# Substitutions in a minibinder against a Lancefieldella rimae protein

The target is a DNA-binding helix-turn-helix protein from Lancefieldella rimae.

Target sequence: MGFSENLEALLVLKNVTQDEIARLSGVTAGAVTGWRKGSLPRKESLKKLCNAFGISEDDLISDTYGLAQKYKSTLSSDEQIKIPLIKVLFDTHGNVKEDSCILISIPAYIAQNRKNLFAFIVEDDGYNLKIPQGVAVVVDPNEKQPKNGSIVAVEVLNYQELSTLWNQKSYVILRTWNEGAKHLMLSPYSHNKNLDDIIIGISDIDSTIEVLGTIIWFQPLKTL

Starting binder: GLIREMIEIALLFEIILEKGVKRVKRRAKKRGDTEGLEELIEEVKEKVMKLSFRYLILLLLSQ

Here is the predicted structure of the unmutated complex.
């Protein structure tokens, strides 16, 4: 039972779907359904999960020291905090855009030790396999060096040179961050198969994009 | 509670201000034109501070 409970904790803490677990583990969605019902993964699938999320095998298999027990009080809390919902703050010309001032509530456990969180509404179709367009995403702006594999919110600068690649209705995109020695690669995760990786020389990052921060949560907007 | 949330909003807008100033400077460098740069920076500061104040008021009214 430890694995199934730790897997449920992983889904909540990382805000991931069963389909994403299946893909990251190299198994079918039906296999993940079995895991959630108490079946155990093969060792190779367990290693793939641990590598994908940067966690130990004990985080997933231990009844005593796994994710479900480590975060028991956090996962059982219903406390909310309020954060600003902000639309794009700066256009590609550097002008500040005014927006309606809205606060949204998010689960307090998402914030944990994080500071200065804000949210915006996703308009970009670059990450809709995980994060549907129209939801609020929560951004941690304090991670100045995103880790590889992180989902980042970036504003695309010089959009006139890139406008054919992005809809002019959205200046903020969500992509997977993968920084190598010579190039940064920003990868989509989208139903839109026409989207390609964006490859930026390390020396061109500051002239090409502005990193808003990493995505730590998303949720539907409340009914109006 | 409330004081913590107000501090978090103020610090968020300091981060936003830094990004806005950086963006204005980056644009000036790319164009090779620094005329009026200080005025643009002050404009960003004023707009960000006004936005920050509006969110702080909204937080207070939500109590």

All structures and binding outcomes here are computed predictions, not laboratory measurements.

## Ile9→Tyr + Ile15→Tyr + Arg23→Asn + Arg26→Tyr

Problem: How do these substitutions in the binder's first helix compare with the starting design?

Solution: The candidate ranks worse and cannot be placed reliably. Originally, the isoleucines pack against target Pro84, Asn116 and Pro141, while the arginines form salt bridges with target Glu155 and Glu210. Added bulk or lost charge could be responsible.

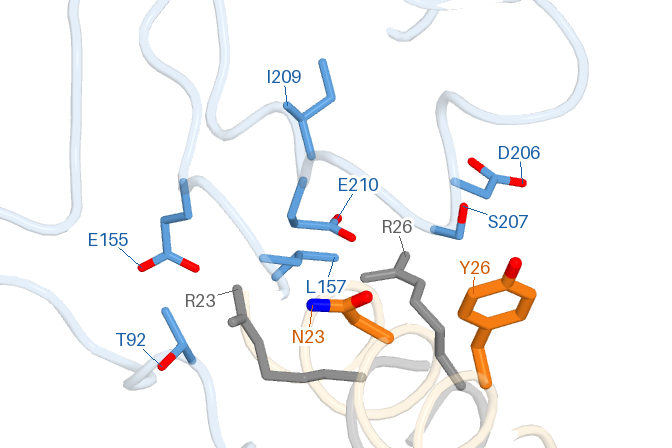
Arg23→Asn and Arg26→Tyr, overlaid on the earlier pose near Glu155 and Glu210, with old side chains gray, new ones orange and target residues blue. These views use one predicted model apiece and draw its polar contacts as dashes; some don't hold up in repeat predictions, and the text doesn't count them.

## Leu12→Ala

Problem: Will alanine serve at this first-helix position?

Solution: A weaker binder is expected, with no dependable pose. Leucine rests against target Pro84, Asn116 and Phe118, and a lone methyl group probably leaves that space underfilled.

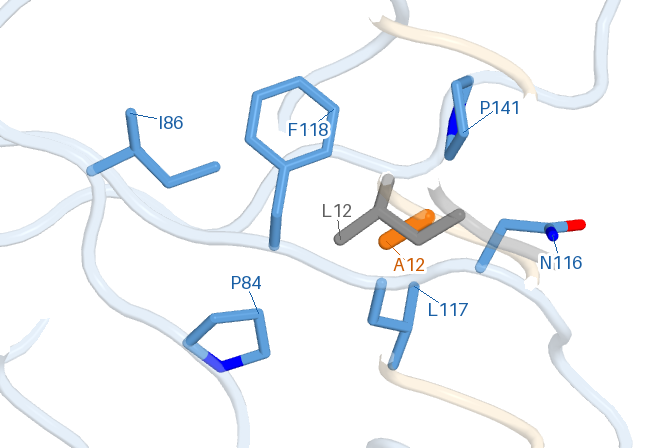
Leu12→Ala beside target Pro84, Asn116 and Phe118.

## Lys47→Met

Problem: What follows from removing this second-helix charge?

Solution: The candidate ranks worse, and its placement is uncertain. Lysine only grazes target Val96, so the contacts do not explain the result.

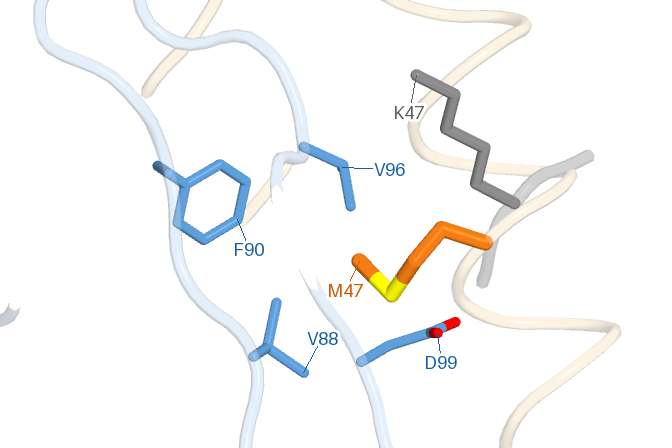
Lys47→Met near target Val96.

## Glu8→Ser

Problem: How does a smaller polar residue fare in the first helix?

Solution: This is expected to be a stronger binder and becomes the running best. Glutamate packs against target Lys115 and hydrogen-bonds to Asn116; serine merely brushes both. Binder Glu5 and Leu11 gain packing against target Lys82 and Lys115, respectively, suggesting that the helix settles more comfortably.

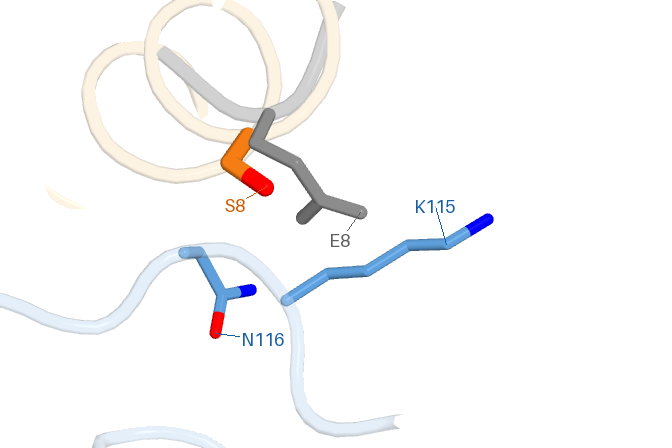
Glu8→Ser beside target Lys115 and Asn116.

## Ile15→Val

Problem: Does one carbon matter at this first-helix position?

Solution: The ranking is essentially unchanged, so isoleucine stays. It packs against target Pro141, whereas valine just skims Asn116; the proline contact appears dispensable.

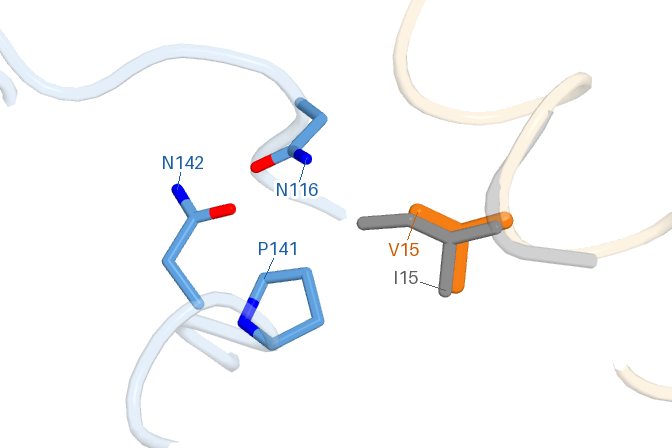
Ile15→Val near target Asn116 and Pro141.

## Leu12→Val

Problem: What does valine do at position 12?

Solution: It ranks better and is carried forward. Target Pro84, Asn116 and Phe118 remain its partners. Valine may fit more neatly than leucine while filling space that alanine cannot.

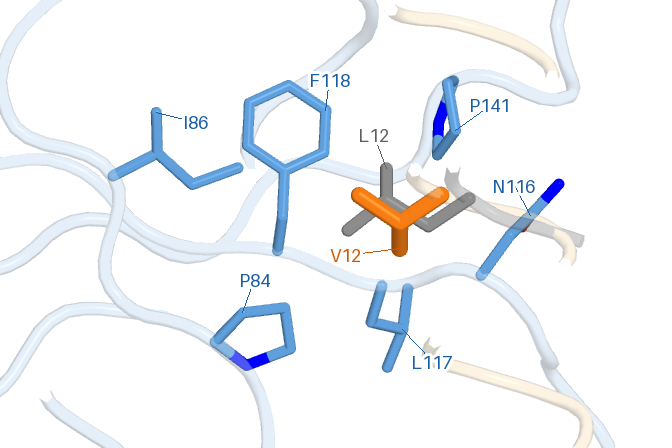
Leu12→Val beside target Pro84, Asn116 and Phe118.

## Ile15→Gly + Arg23→His + Leu51→Ile + Tyr55→Arg

Problem: How do these changes across both helices fare?

Solution: A far weaker binder is expected, with no reliable pose. In the running best, Tyr55 packs against target Pro84, Cys101 and Leu103 and hydrogen-bonds to the Leu85 backbone. Arginine may suit that largely nonpolar site poorly, but the other substitutions also alter interface residues.

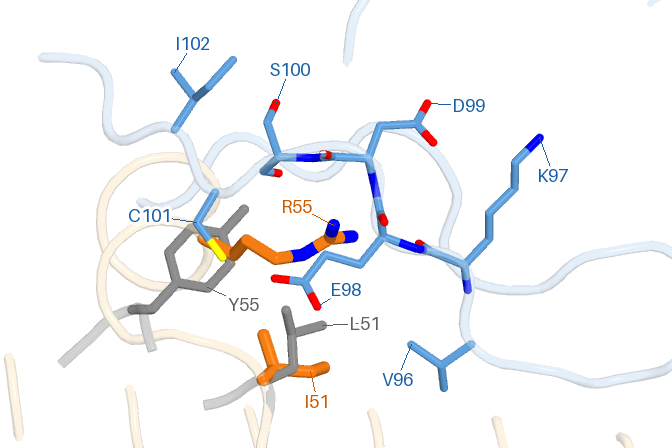
Tyr55→Arg and Leu51→Ile, overlaid on the earlier pose near target Glu98 and Cys101.

## Arg23→His

Problem: What does this first-helix substitution do alone?

Solution: The candidate ranks worse. Arginine packs against target Phe90 and pairs with Glu155, while histidine holds no lasting contact. Being shorter and mostly neutral, it probably cannot replace the salt bridge.

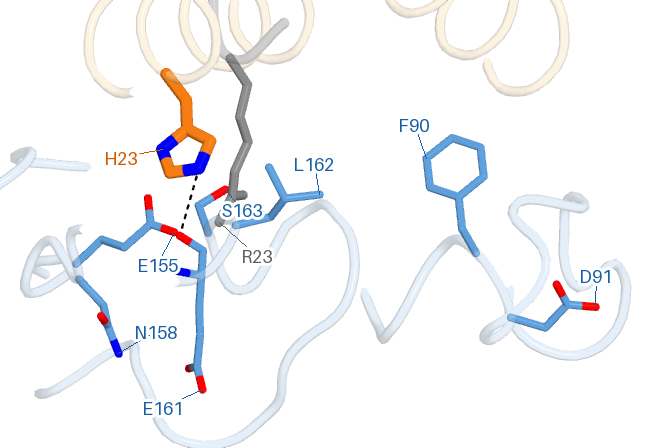
Arg23→His near target Phe90 and Glu155.

## Leu51→Met

Problem: How does an unbranched side chain fare in the second helix?

Solution: Weaker binding is predicted. Leucine packs against target Glu98; flexible methionine only brushes Val96, Lys97 and Asp99, perhaps holding that loop less firmly. Binder Tyr55 gains target Ile86, but binder Arg27 loses His93.

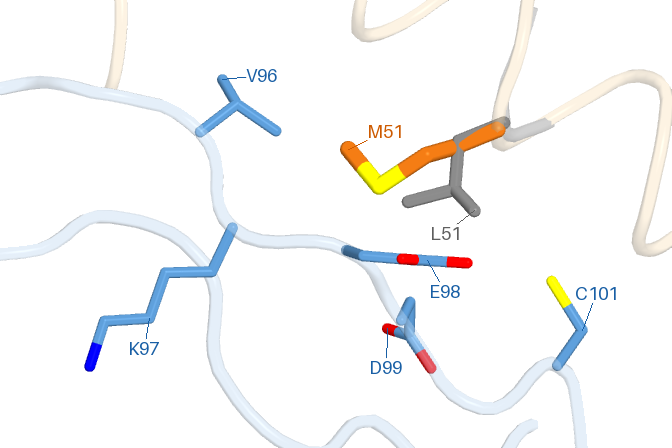
Leu51→Met beside target Val96, Lys97, Glu98 and Asp99.

## Glu5→Ser + Lys22→Gln + Arg54→Lys + Tyr55→Phe

Problem: What happens when these polar residues in both helices change?

Solution: The candidate ranks far worse and lacks a trustworthy pose. Glu5 and Tyr55 normally hydrogen-bond to the target backbone at Lys82 and Leu85, Lys22 pairs with target Glu210, and Arg54 packs against target Cys101. Phenylalanine lacks the hydroxyl and glutamine the charge, so losses may accumulate.

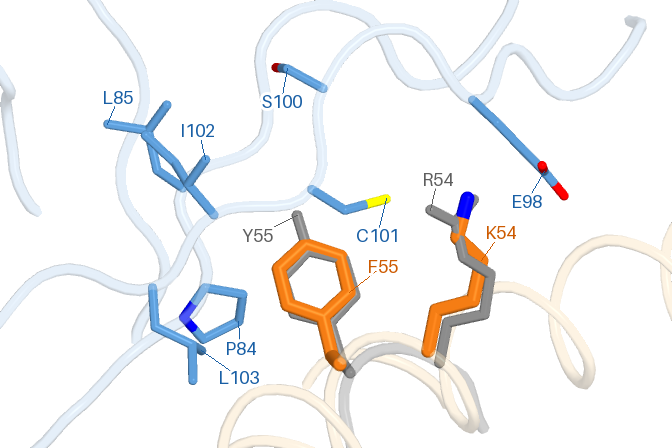
Tyr55→Phe and Arg54→Lys near target Pro84, Leu85 and Cys101.

## Glu5→Arg + Leu11→Pro + Leu51→Tyr + Leu58→Glu

Problem: Can the helices take a charge reversal and three leucine replacements?

Solution: This is expected to be a far weaker binder, its placement unresolved. Leu11 normally packs against target Lys115 and Asn116, and Leu58 against target Cys101, Ile102 and Leu103. Proline may disrupt the first helix and glutamate may dislike nonpolar neighbours, though neither is tested alone.

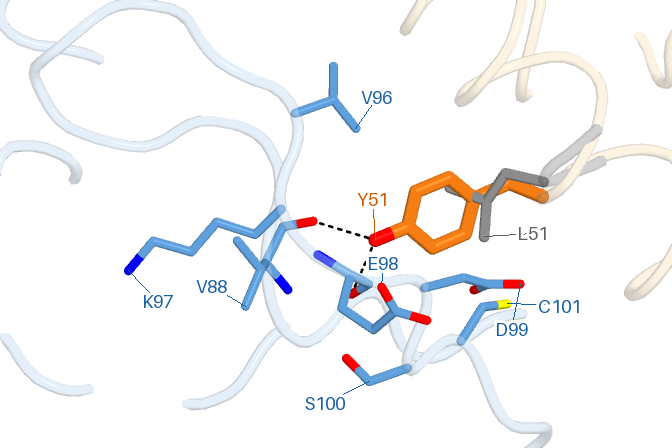
Leu51→Tyr near target Val96, Glu98 and Asp99.

## Leu58→Tyr

Problem: Does an aromatic ring suit this second-helix position?

Solution: It ranks worse. Tyrosine keeps target Cys101 and Leu103 but loses Ile102, while binder Arg54 gains a hydrogen bond to the target's Asp99 backbone. The rigid ring may fit awkwardly.

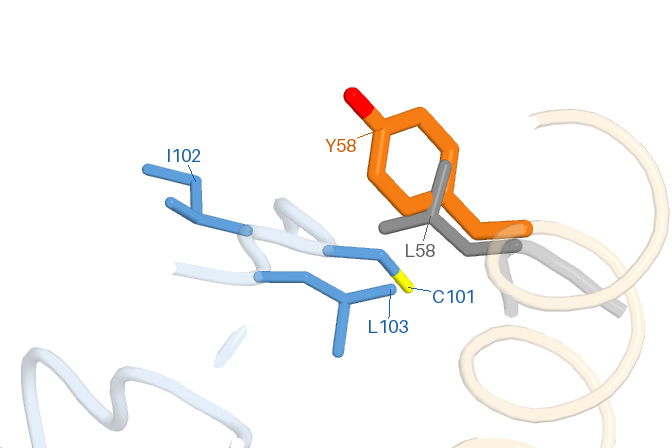
Leu58→Tyr beside target Cys101, Ile102 and Leu103.

## Leu11→Gly + Ile16→Phe + Lys22→Arg + Arg23→His

Problem: How does histidine at 23 fare alongside other first-helix changes?

Solution: A stronger binder is expected, and all four substitutions are kept. Phe16 retains target Ile86 and Leu89 and exchanges Phe90 for Phe118. Arg22 preserves the salt bridge to target Glu210, His23 hydrogen-bonds to target Glu155, and Gly11 gives up leucine's packing. Since histidine alone ranks worse, its companions apparently compensate or change its setting.

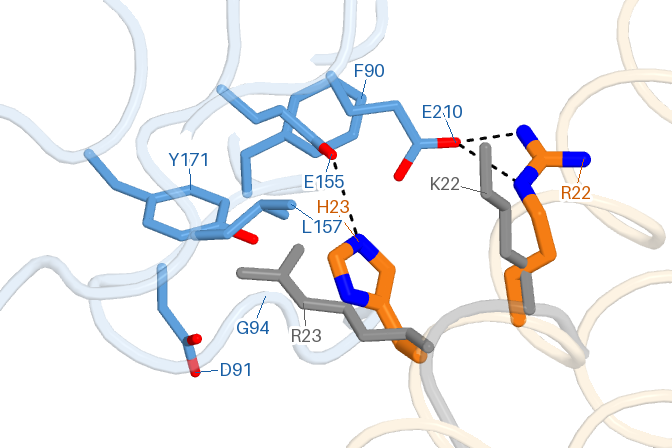
Arg23→His and Lys22→Arg near target Phe90, Glu155 and Glu210.

## Lys19→Ile

Problem: What comes of replacing this first-helix charge with a hydrocarbon?

Solution: The candidate ranks better and becomes the running best. Lysine pairs with target Glu155 and packs against Glu210 and Leu212; isoleucine lies against Phe90 and Glu210. Binder His23 also gains Phe90, so covering this ring may outweigh the salt bridge.

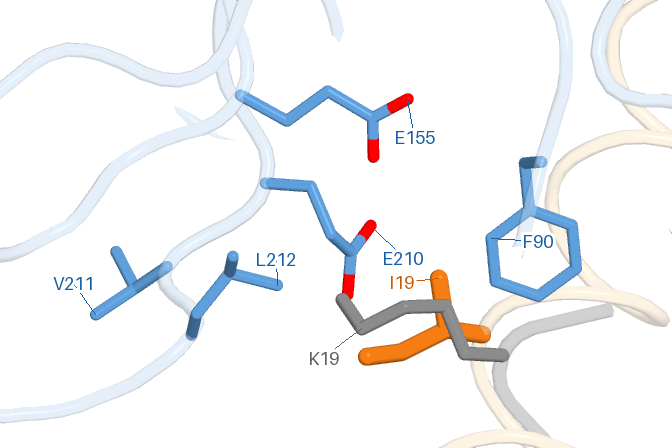
Lys19→Ile among target Phe90, Glu155 and Glu210.

## Ser8→Glu + Phe16→Val + Ile19→Lys + Lys50→Ser

Problem: What if two starting residues return and two others shrink?

Solution: Far weaker binding is predicted. Glu8 gains a salt bridge to target Lys115, but Val16 scarcely reaches target Ile86 and Leu89, Lys19 leaves target Phe90, and Ser50 loses the salt bridge to target Glu98. Reduced nonpolar packing plausibly contributes.

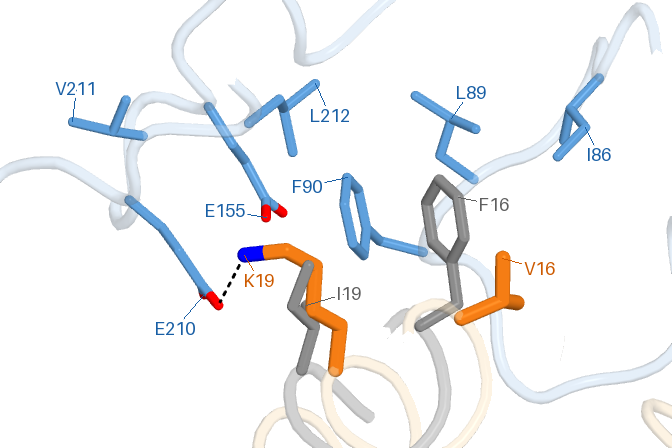
Ile19→Lys and Phe16→Val near target Ile86, Leu89 and Phe90.

## Ser8→Gln + Phe13→Leu + Arg22→Lys + Leu51→His

Problem: How does this mix of polar and nonpolar substitutions compare?

Solution: It ranks far worse. Gln8 adds hydrogen bonds to the target backbone and Lys22 still pairs with target Glu210, but Leu13 loses target Ile86 and His51 shifts from target Asp99 to Val96. The extra hydrogen bonds apparently cannot offset the other changes.

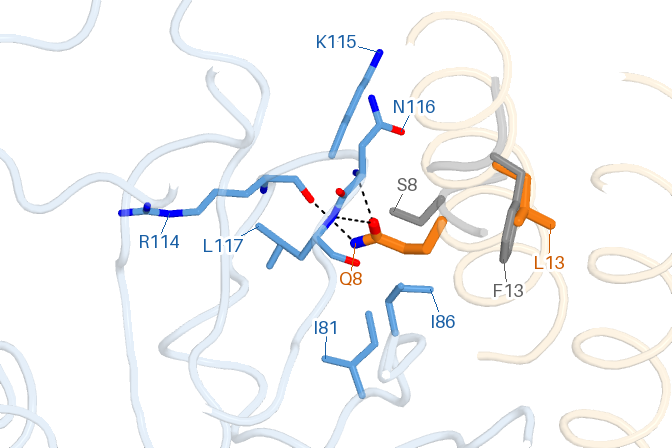
Ser8→Gln and Phe13→Leu near target Ile86, Lys115 and Asn116.

## Leu58→Lys

Problem: Can position 58 carry a positive charge?

Solution: The candidate ranks about level, and leucine stays. Lysine's hydrocarbon stem may stand in against target Cys101 and Leu103. Like tyrosine, it loses Ile102, so that loss alone is unlikely to explain tyrosine's result.

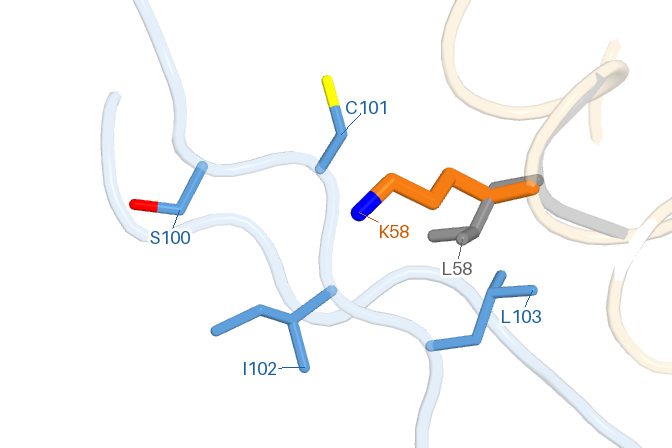
Leu58→Lys beside target Cys101, Ile102 and Leu103.

## Ile3→Glu + Val48→Ile + Leu51→Ile + Leu59→Phe

Problem: What do a first-helix charge and three nonpolar second-helix substitutions bring?

Solution: The candidate is expected to be a stronger binder and is kept. Ile48 extends its packing from target Val96 to Leu89 and Phe90, a plausible but unisolated benefit. Phe59 retains target Lys82 and Leu103, Ile51 touches the target only lightly, and position 3 still has no steady partner.

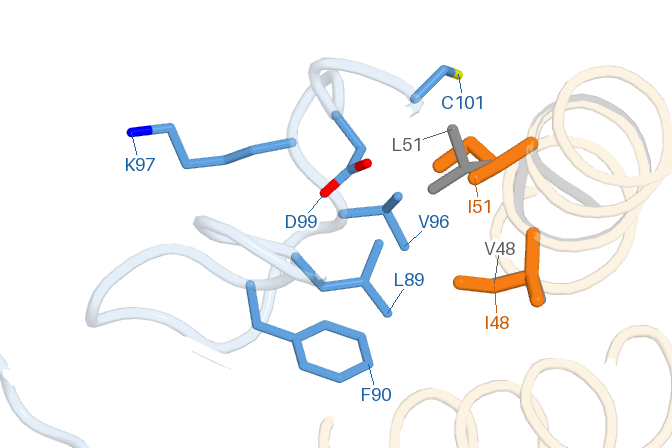
Leu51→Ile and Val48→Ile near target Leu89, Phe90 and Val96.

## The resulting design

That last candidate is the overall best, ranking far better than the start with a confidently predicted interface.

Final binder: GLEREMISIAGVFEIFLEIGVRHVKRRAKKRGDTEGLEELIEEVKEKIMKISFRYLILFLLSQ

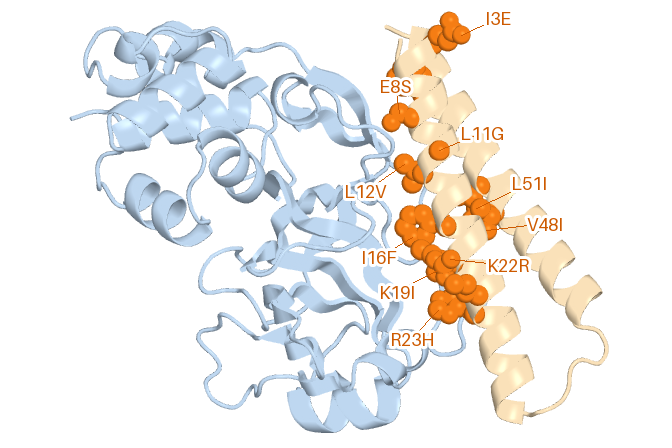
The final complex, with the target pale blue, the binder pale orange and side chains differing from the start as orange spheres.

## What the target wants

The predictions favor nonpolar coverage of target Pro84, Ile86, Leu89, Phe90 and Phe118. Valine suits binder position 12 and isoleucine position 19, while the best design also has phenylalanine at 13 and 16 and isoleucine at 48. Tyr55 combines packing with backbone hydrogen bonds, and leucine or lysine serves at 58.

Among polar positions, the favored pattern is serine at 8, Glu5 against the target's Lys82 backbone, arginines at 22 and 26 facing target Glu210, and a hydrogen-bond donor at 23 facing target Glu155.

The predictions disfavor alanine at 12, methionine at 47 or 51, tyrosine at 58, and histidine at 23 without accompanying changes. Replacing Tyr55 also looks risky, although it is only tried alongside other substitutions.